Client: A phenylalanine on a loop, with a valine close by, is the landmark of this site. The target is an elongation factor Tu-type domain-containing protein, possibly just one domain of it, and the binder is a 70-residue minibinder.

Target: MVRILGRKRHKGEIIASRYPVGKFRVEKVLKVAFREVLVGEVLEGIIYPGYKLKGSSVGVIRAIEREHRKVDFAVAGDKVAIMMESPTKAEEGQILEVYQS

Starting binder: SARAERRRHYARKISELGRRIVREVRRSGRRPSPESVEDAIRRAARAYLRKQGVSPEEAEEFIEELAAAQ

Backbone model:
Amino acid sequence: MVRILGRKRHKGEIIASRYPVGKFRVEKVLKVAFREVLVGEVLEGIIYPGYKLKGSSVGVIRAIEREHRKVDFAVAGDKVAIMMESPTKAEEGQILEVYQS
Amino acid sequence: SARAERRRHYARKISELGRRIVREVRRSGRRPSPESVEDAIRRAARAYLRKQGVSPEEAEEFIEELAAAQ
Repeated sequence: MVRILGRKRHKGEIIASRYPVGKFRVEKVLKVAFREVLVGEVLEGIIYPGYKLKGSSVGVIRAIEREHRKVDFAVAGDKVAIMMESPTKAEEGQILEVYQS
Repeated sequence: SARAERRRHYARKISELGRRIVREVRRSGRRPSPESVEDAIRRAARAYLRKQGVSPEEAEEFIEELAAAQ
């Protein structure tokens, strides 16, 4: 087995969907318990845990919080903290496309 | 009146965003509770009305009027 040096991830998340289902504006990027947390606003569509955000890398959403409570999903206009299972490497001010799969 | 026409426009837009949320819930394959879907529609309506310059108090009254008309 060949070890890949210089890569921080061996396997990246893949977007299977042809089209995004939403957009999310990143206002703050935090690290909590070694996981990326994206604070911002849903601009379009709907997001659920398990959906993907396309940053510099594709991240999978682990959980969504609104007003310090977990929510089942978020819709356009919601201001939320998105806890990532895998990182997007997003930066403040970026608008990320949301993919269901 | 201009106010009445504006409020009819708001009602149409809120109905449209509600239908979009329902469509996206169906598209997701998830089965969130009816209560959570209603809450999401109300939150989206509040956010829309806020962007239109409607006060929080007027927005809540209007949303309740729309809900009662069902």

How do they fit together?

Consultant: Every structure and outcome here is computed, and none is measured. The binder's first helix lies against target Ile46, Tyr48 and Val75, and the following loop meets target Tyr48 and that phenylalanine, Phe73. The second helix covers target Phe73, Val75 and Gly77, with binder Arg43 and Lys51 forming salt bridges to target Asp78 and Glu41, respectively. Each step is compared with the incumbent, the best design so far.

Client: What happens with S36E and A47S?

Consultant: Predicted binding is greatly reduced. In the second helix, binder Ser36 rests on target Phe73 and binder Ala47 on target Gly77. The variant cannot be placed reliably, so its contacts are unknown, and this step does not separate the two edits.

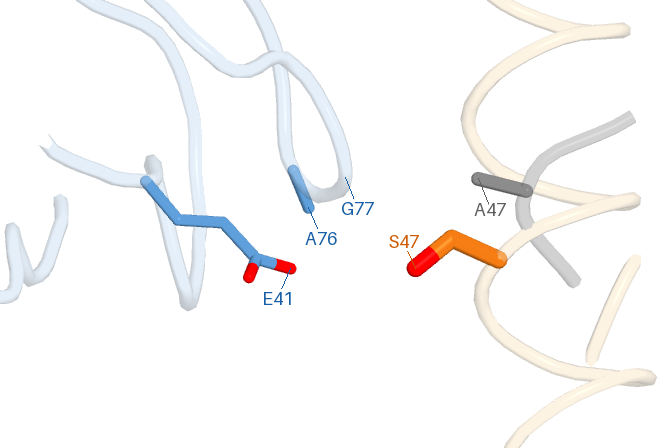
A47S beside target Glu41, Ala76 and Gly77, with the old side chain gray, the new one orange and target residues blue. Dashes in these pictures mark polar contacts in a single prediction; the discussion ignores those that don't recur across predictions.

Client: What about I21L with A44M?

Consultant: Predicted binding is improved, and both edits enter the incumbent. In the first helix, binder Leu21 contacts target Ile46, where isoleucine met target Val75. In the second, binder Met44 settles against target Val75 and Ala76, which alanine only grazed. Added hydrophobic contact may outweigh the lost links to target Gln100, Gly77 and Glu41, though neither edit can take the credit alone.

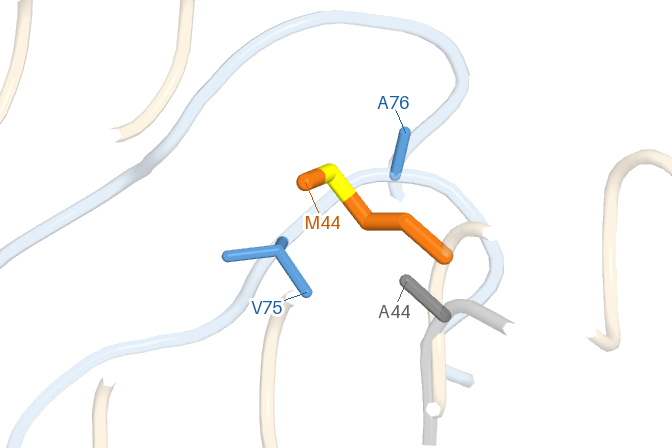
A44M beside target Val75 and Ala76.

Client: And R12V?

Consultant: This is predicted to be beneficial and is carried forward. Neither arginine nor valine at this first-helix position keeps a consistent contact with the target, so the contacts do not explain the gain.

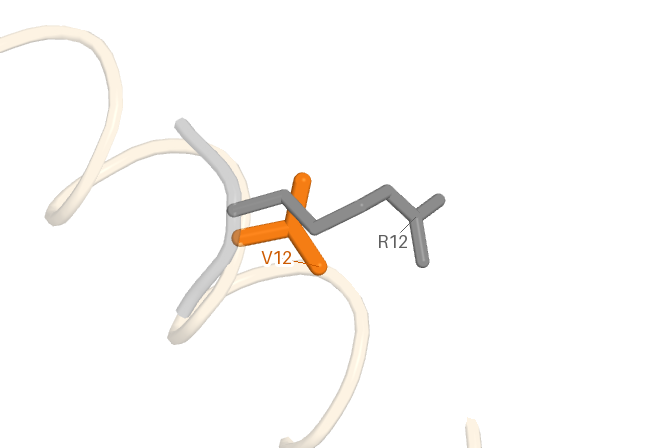
R12V, with no target residue near enough to draw.

Client: How does A47S fare alone?

Consultant: Predicted binding is essentially unchanged, and the incumbent stays. Binder Ala47 now only brushes target Gly77, while serine brushes target Gly77 and Glu41. Either small side chain seems acceptable, which casts suspicion on S36E in the first step.

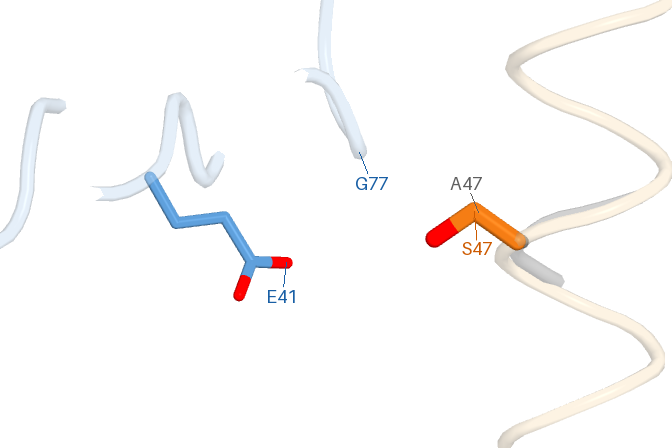
A47S beside target Glu41 and Gly77.

Client: What comes of L21I with S36E?

Consultant: It is a much poorer predicted binder. Binder Leu21 touches both target Ile46 and Val75 in the incumbent, whereas isoleucine keeps only Val75, with which binder Met44 loses contact. Binder Glu36 still lies on target Phe73 but approaches target Asp72. Repulsion between those acids is a plausible contributor.

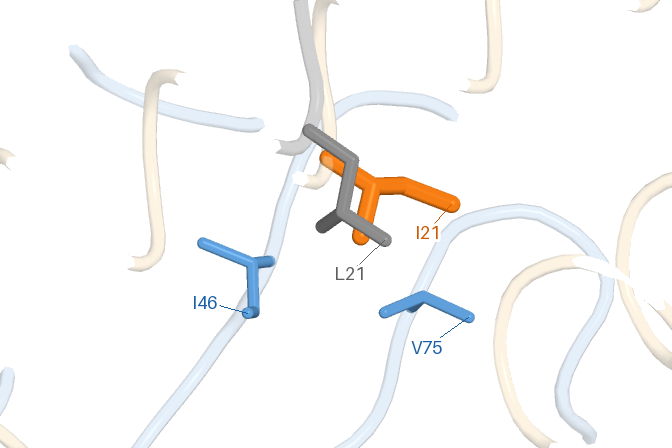
L21I beside target Ile46 and Val75.

Client: And L21W with R27Y?

Consultant: The pair is predicted to be strongly deleterious. In the incumbent's first helix, Leu21 fits against target Ile46 and Val75, and binder Arg27 makes a backbone hydrogen bond to target Gln100. No dependable complex emerges for the variant. Tryptophan may be too bulky for leucine's place, but the tyrosine could also matter.

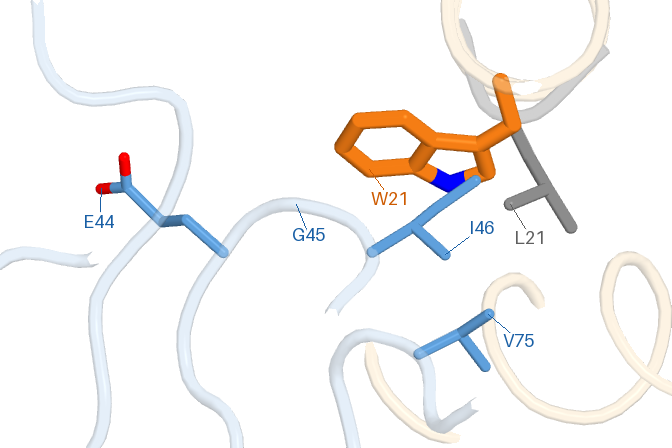
L21W beside target Glu44, Gly45, Ile46 and Val75.

Client: What do R27G and A40G do?

Consultant: They are predicted to diminish binding sharply. Binder Ala40, in the second helix, normally sets its methyl group against target Phe73 and Val75, while binder Arg27 bonds to target Gln100. The variant's placement is uncertain. Glycine removes that methyl and tends to loosen helices, and either effect could contribute.

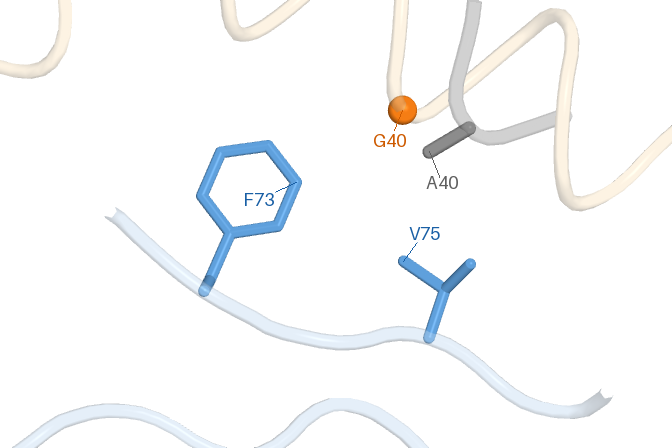
A40G beside target Phe73 and Val75.

Client: How about S28L with R43Y?

Consultant: Predicted binding is reduced by a wide margin. Binder Ser28, in the first helix, lies against target Tyr48, and binder Arg43 pairs with target Asp78 despite the nearby positive charge of target Arg66. Tyrosine cannot make that salt bridge, and leucine might crowd target Tyr48. Without a trustworthy model of the variant, both reasons remain inferences.

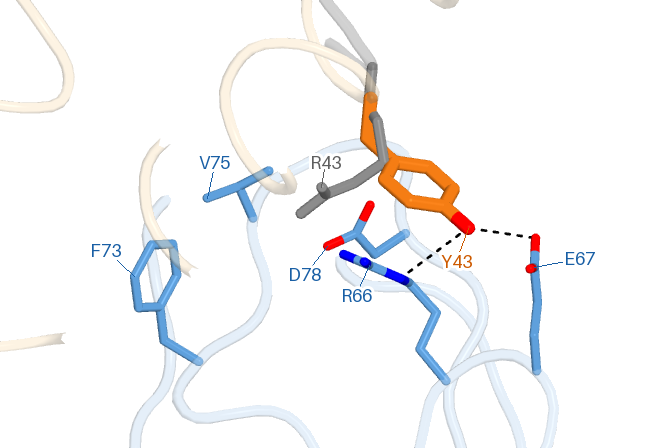
R43Y beside target Arg66, Glu67, Phe73, Val75 and Asp78.

Client: And L21F with R30Y?

Consultant: This is a far poorer predicted binder, with no clear docking position. In the incumbent, Leu21 meets target Ile46 and Val75, while the binder's loop residue Arg30 lies along target Tyr48 and hydrogen-bonds to the backbone of target Pro49. Rigid rings may reproduce neither leucine's fit nor arginine's flexible reach.

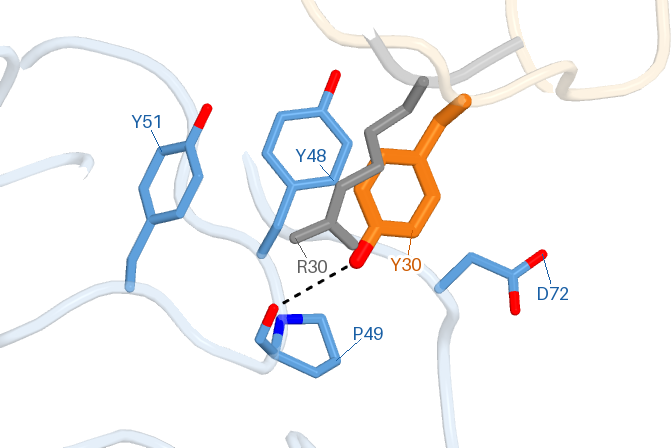
R30Y beside target Tyr48, Pro49, Tyr51 and Asp72.

Client: What does S36E do by itself?

Consultant: It is predicted to be severely deleterious. Serine's contact with target Phe73 disappears, and glutamate finds no lasting partner. Binder Leu21 also leaves target Val75, and new contacts from binder Arg20 and Glu24 do not compensate. A longer, negative side chain probably suits this aromatic and acidic stretch of the target poorly. This edit could account for the losses in both earlier steps containing it.

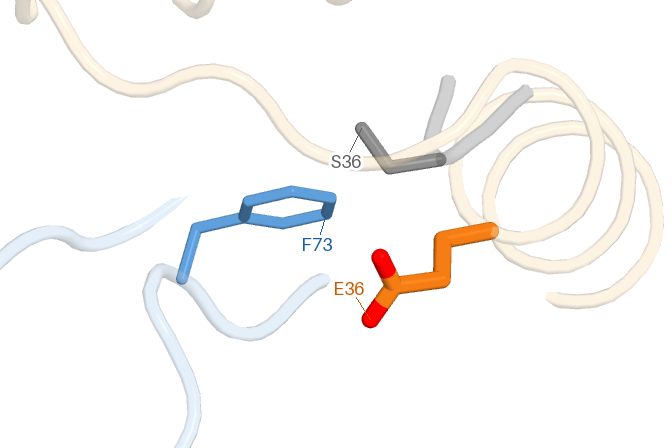
S36E beside target Phe73.

Client: What about A40I with M44V?

Consultant: Predicted binding is heavily reduced. Binder Ala40 and Met44 together cover target Phe73, Val75 and Ala76, and the variant has no convincing bound arrangement. Both replacements branch close to the backbone, which may crowd this close approach or weaken the helix.

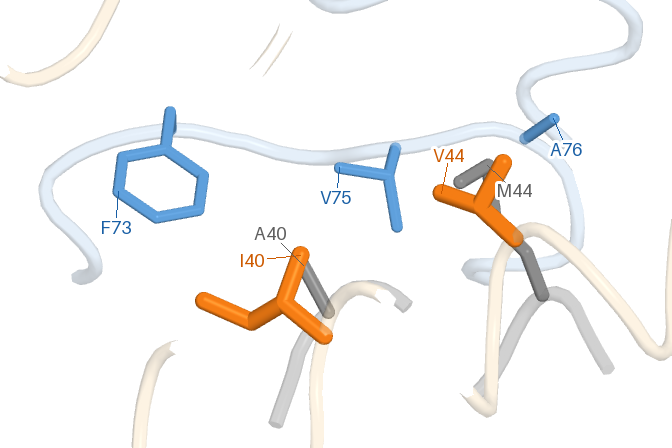
A40I and M44V beside target Phe73, Val75 and Ala76.

Client: And S36E with M44A?

Consultant: Together they are predicted to diminish binding greatly. Binder Glu36 gives up serine's contact with target Phe73 and sits near the like charge of target Asp72. Binder Ala44 only skims target Ala76, where methionine covered it and target Val75. Since S36E is so costly alone, alanine's share is unclear.

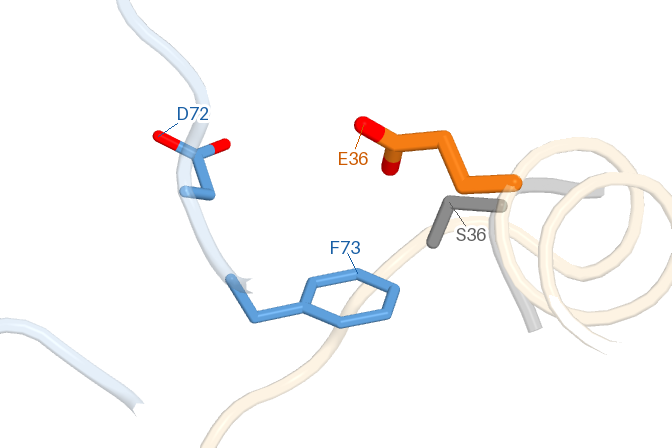
S36E beside target Asp72 and Phe73.

Client: How does R27K compare?

Consultant: It is predicted to be about neutral, so the incumbent keeps arginine. Lysine preserves the backbone hydrogen bond to target Gln100, and binder Glu24 picks up target Ile46. A backbone bond can plausibly survive an exchange between two long, positive side chains.

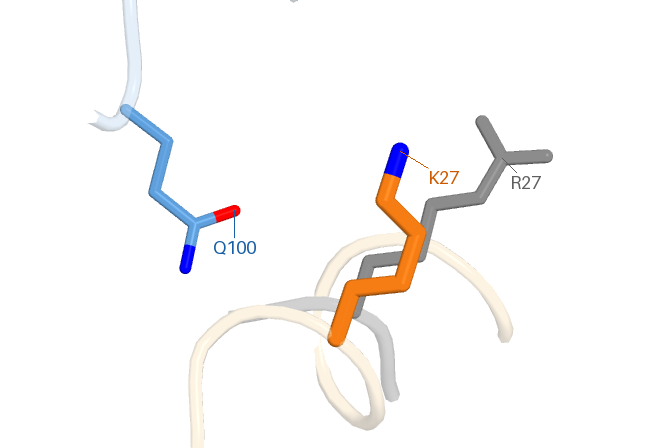
R27K beside target Gln100.

Client: What follows from M44S with A47S?

Consultant: This step is predicted to boost binding, and both edits join the incumbent. Binder Ser44 trades methionine's hydrophobic contacts for a hydrogen bond to the backbone of target Ala76, and binder Ser47 nestles against target Gly77, which alanine only brushed. Binder Arg20 gains a hydrogen bond to the backbone of target Val21, and target Ile46 now meets binder Glu24 instead of Leu21. Small side chains may let the helix sit closer. A47S alone is neutral, which points to M44S or to the combination.

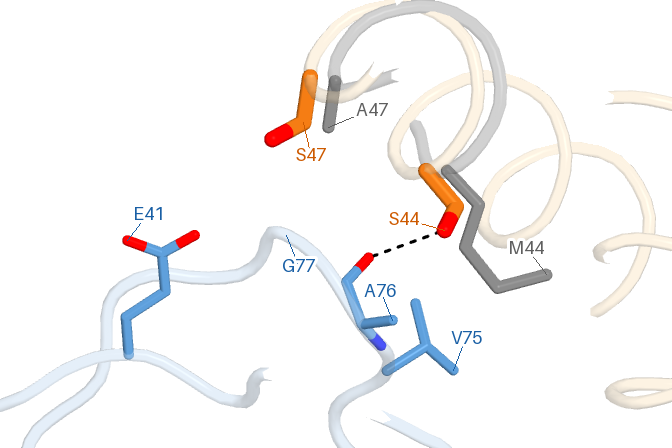
M44S and A47S beside target Glu41, Val75, Ala76 and Gly77.

Client: And R30P with S36I?

Consultant: The result is a much poorer predicted binder. Proline loses binder Arg30's hold on target Tyr48 and Pro49, and binder Arg27 loses its bond to target Gln100. Binder Ile36 still touches target Phe73, so the loop edit looks the likelier cause, though it is not isolated. A new salt bridge from binder Arg50 to target Glu41 is not enough to compensate.

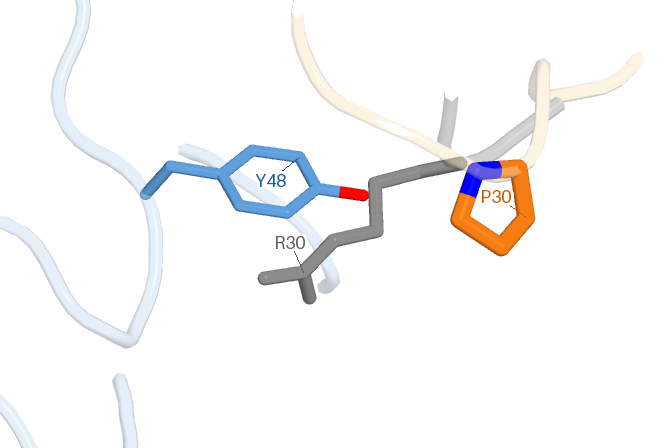
R30P beside target Tyr48, with the old binder laid onto the new pose.

Client: What about L21A with E24D?

Consultant: These edits are predicted to be highly deleterious. In the first helix, binder Leu21 contacts target Val75, and binder Glu24 lies across target Val21 and Ile46. Both replacements are shorter and may fail to reach these hydrophobic residues, but the variant's position is too uncertain to confirm that.

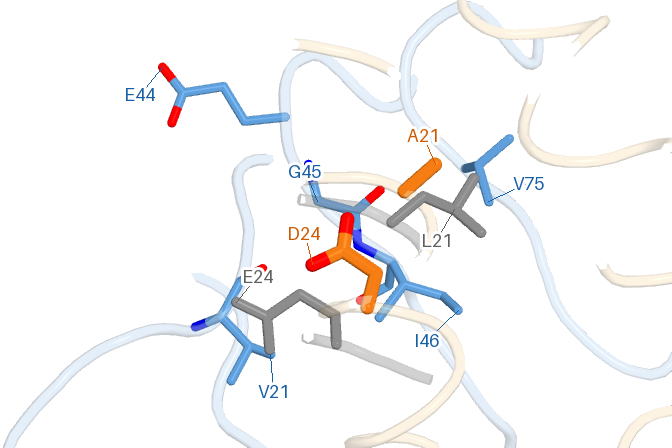
E24D and L21A beside target Val21, Glu44, Gly45, Ile46 and Val75, with the variant laid onto the earlier design's pose.

Client: How do R27M and A40G fare?

Consultant: Predicted binding is steeply reduced. Binder Met27 keeps the backbone bond to target Gln100, but binder Gly40 scarcely reaches target Phe73 and Val75, which alanine covered. Binder Ser36 gains a hydrogen bond to target Asp72, while binder Arg20 loses both its bond to target Val21 and a salt bridge to target Glu44. Both steps containing A40G do badly, suggesting that the methyl matters, although neither tests it alone.

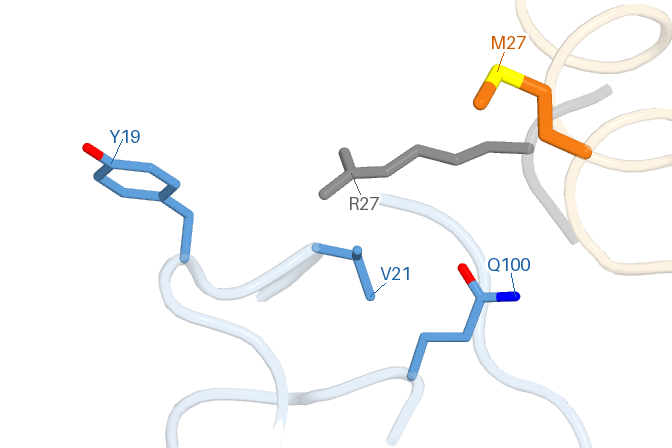
R27M beside target Tyr19, Val21 and Gln100.

Client: And E24Y with K51R?

Consultant: They are predicted to diminish binding substantially. Binder Tyr24 retains target Val21 and Ile46 and adds target Gly45, but binder Arg51 loses lysine's salt bridge to target Glu41. Binder Arg20 also lets go of target Val21 and Glu44. The lost polar links may outweigh the ring's wider coverage, with either edit potentially responsible.

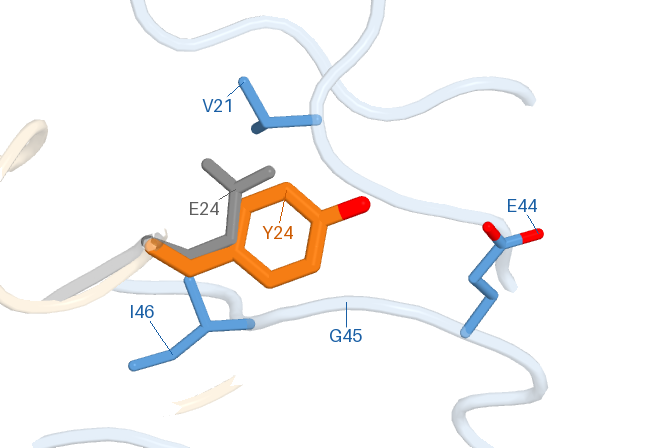
E24Y beside target Val21, Glu44, Gly45 and Ile46.

Client: Which design is best overall?

Consultant: The incumbent carrying R12V, I21L, A44S and A47S is a far better predicted binder than the starting design, and its interface is modelled with confidence.

Its sequence is: SARAERRRHYAVKISELGRRLVREVRRSGRRPSPESVEDAIRRSARSYLRKQGVSPEEAEEFIEELAAAQ

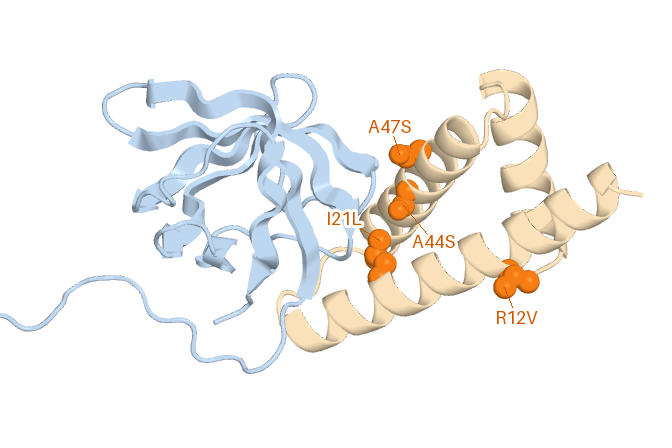
The whole final complex, with the target pale blue, the binder pale orange and side chains that differ from the start as orange spheres.

Client: What does this target want from a binder?

Consultant: The predictions favor small side chains where the second helix crosses target Phe73 through Gly77: binder Ser36, Ala40, Ser47, and Ser44 with its hydrogen bond to the target backbone. On the first helix, they favor binder Leu21 and Glu24, of moderate size, against target Val75, Val21 and Ile46. Around these sit polar links from binder Arg20 to target Val21 and Glu44, binder Arg30 to target Pro49 beside Tyr48, binder Arg43 to target Asp78, and binder Lys51 to target Glu41. Binder position 27 accepts arginine or lysine, and binder Val12 helps for reasons the contacts do not show.

The clearest thing to avoid is glutamate at binder position 36. On the weaker evidence of paired edits, the predictions also disfavor aromatic rings or alanine at 21, glycine or isoleucine at 40, and replacing the arginines at 30 and 43.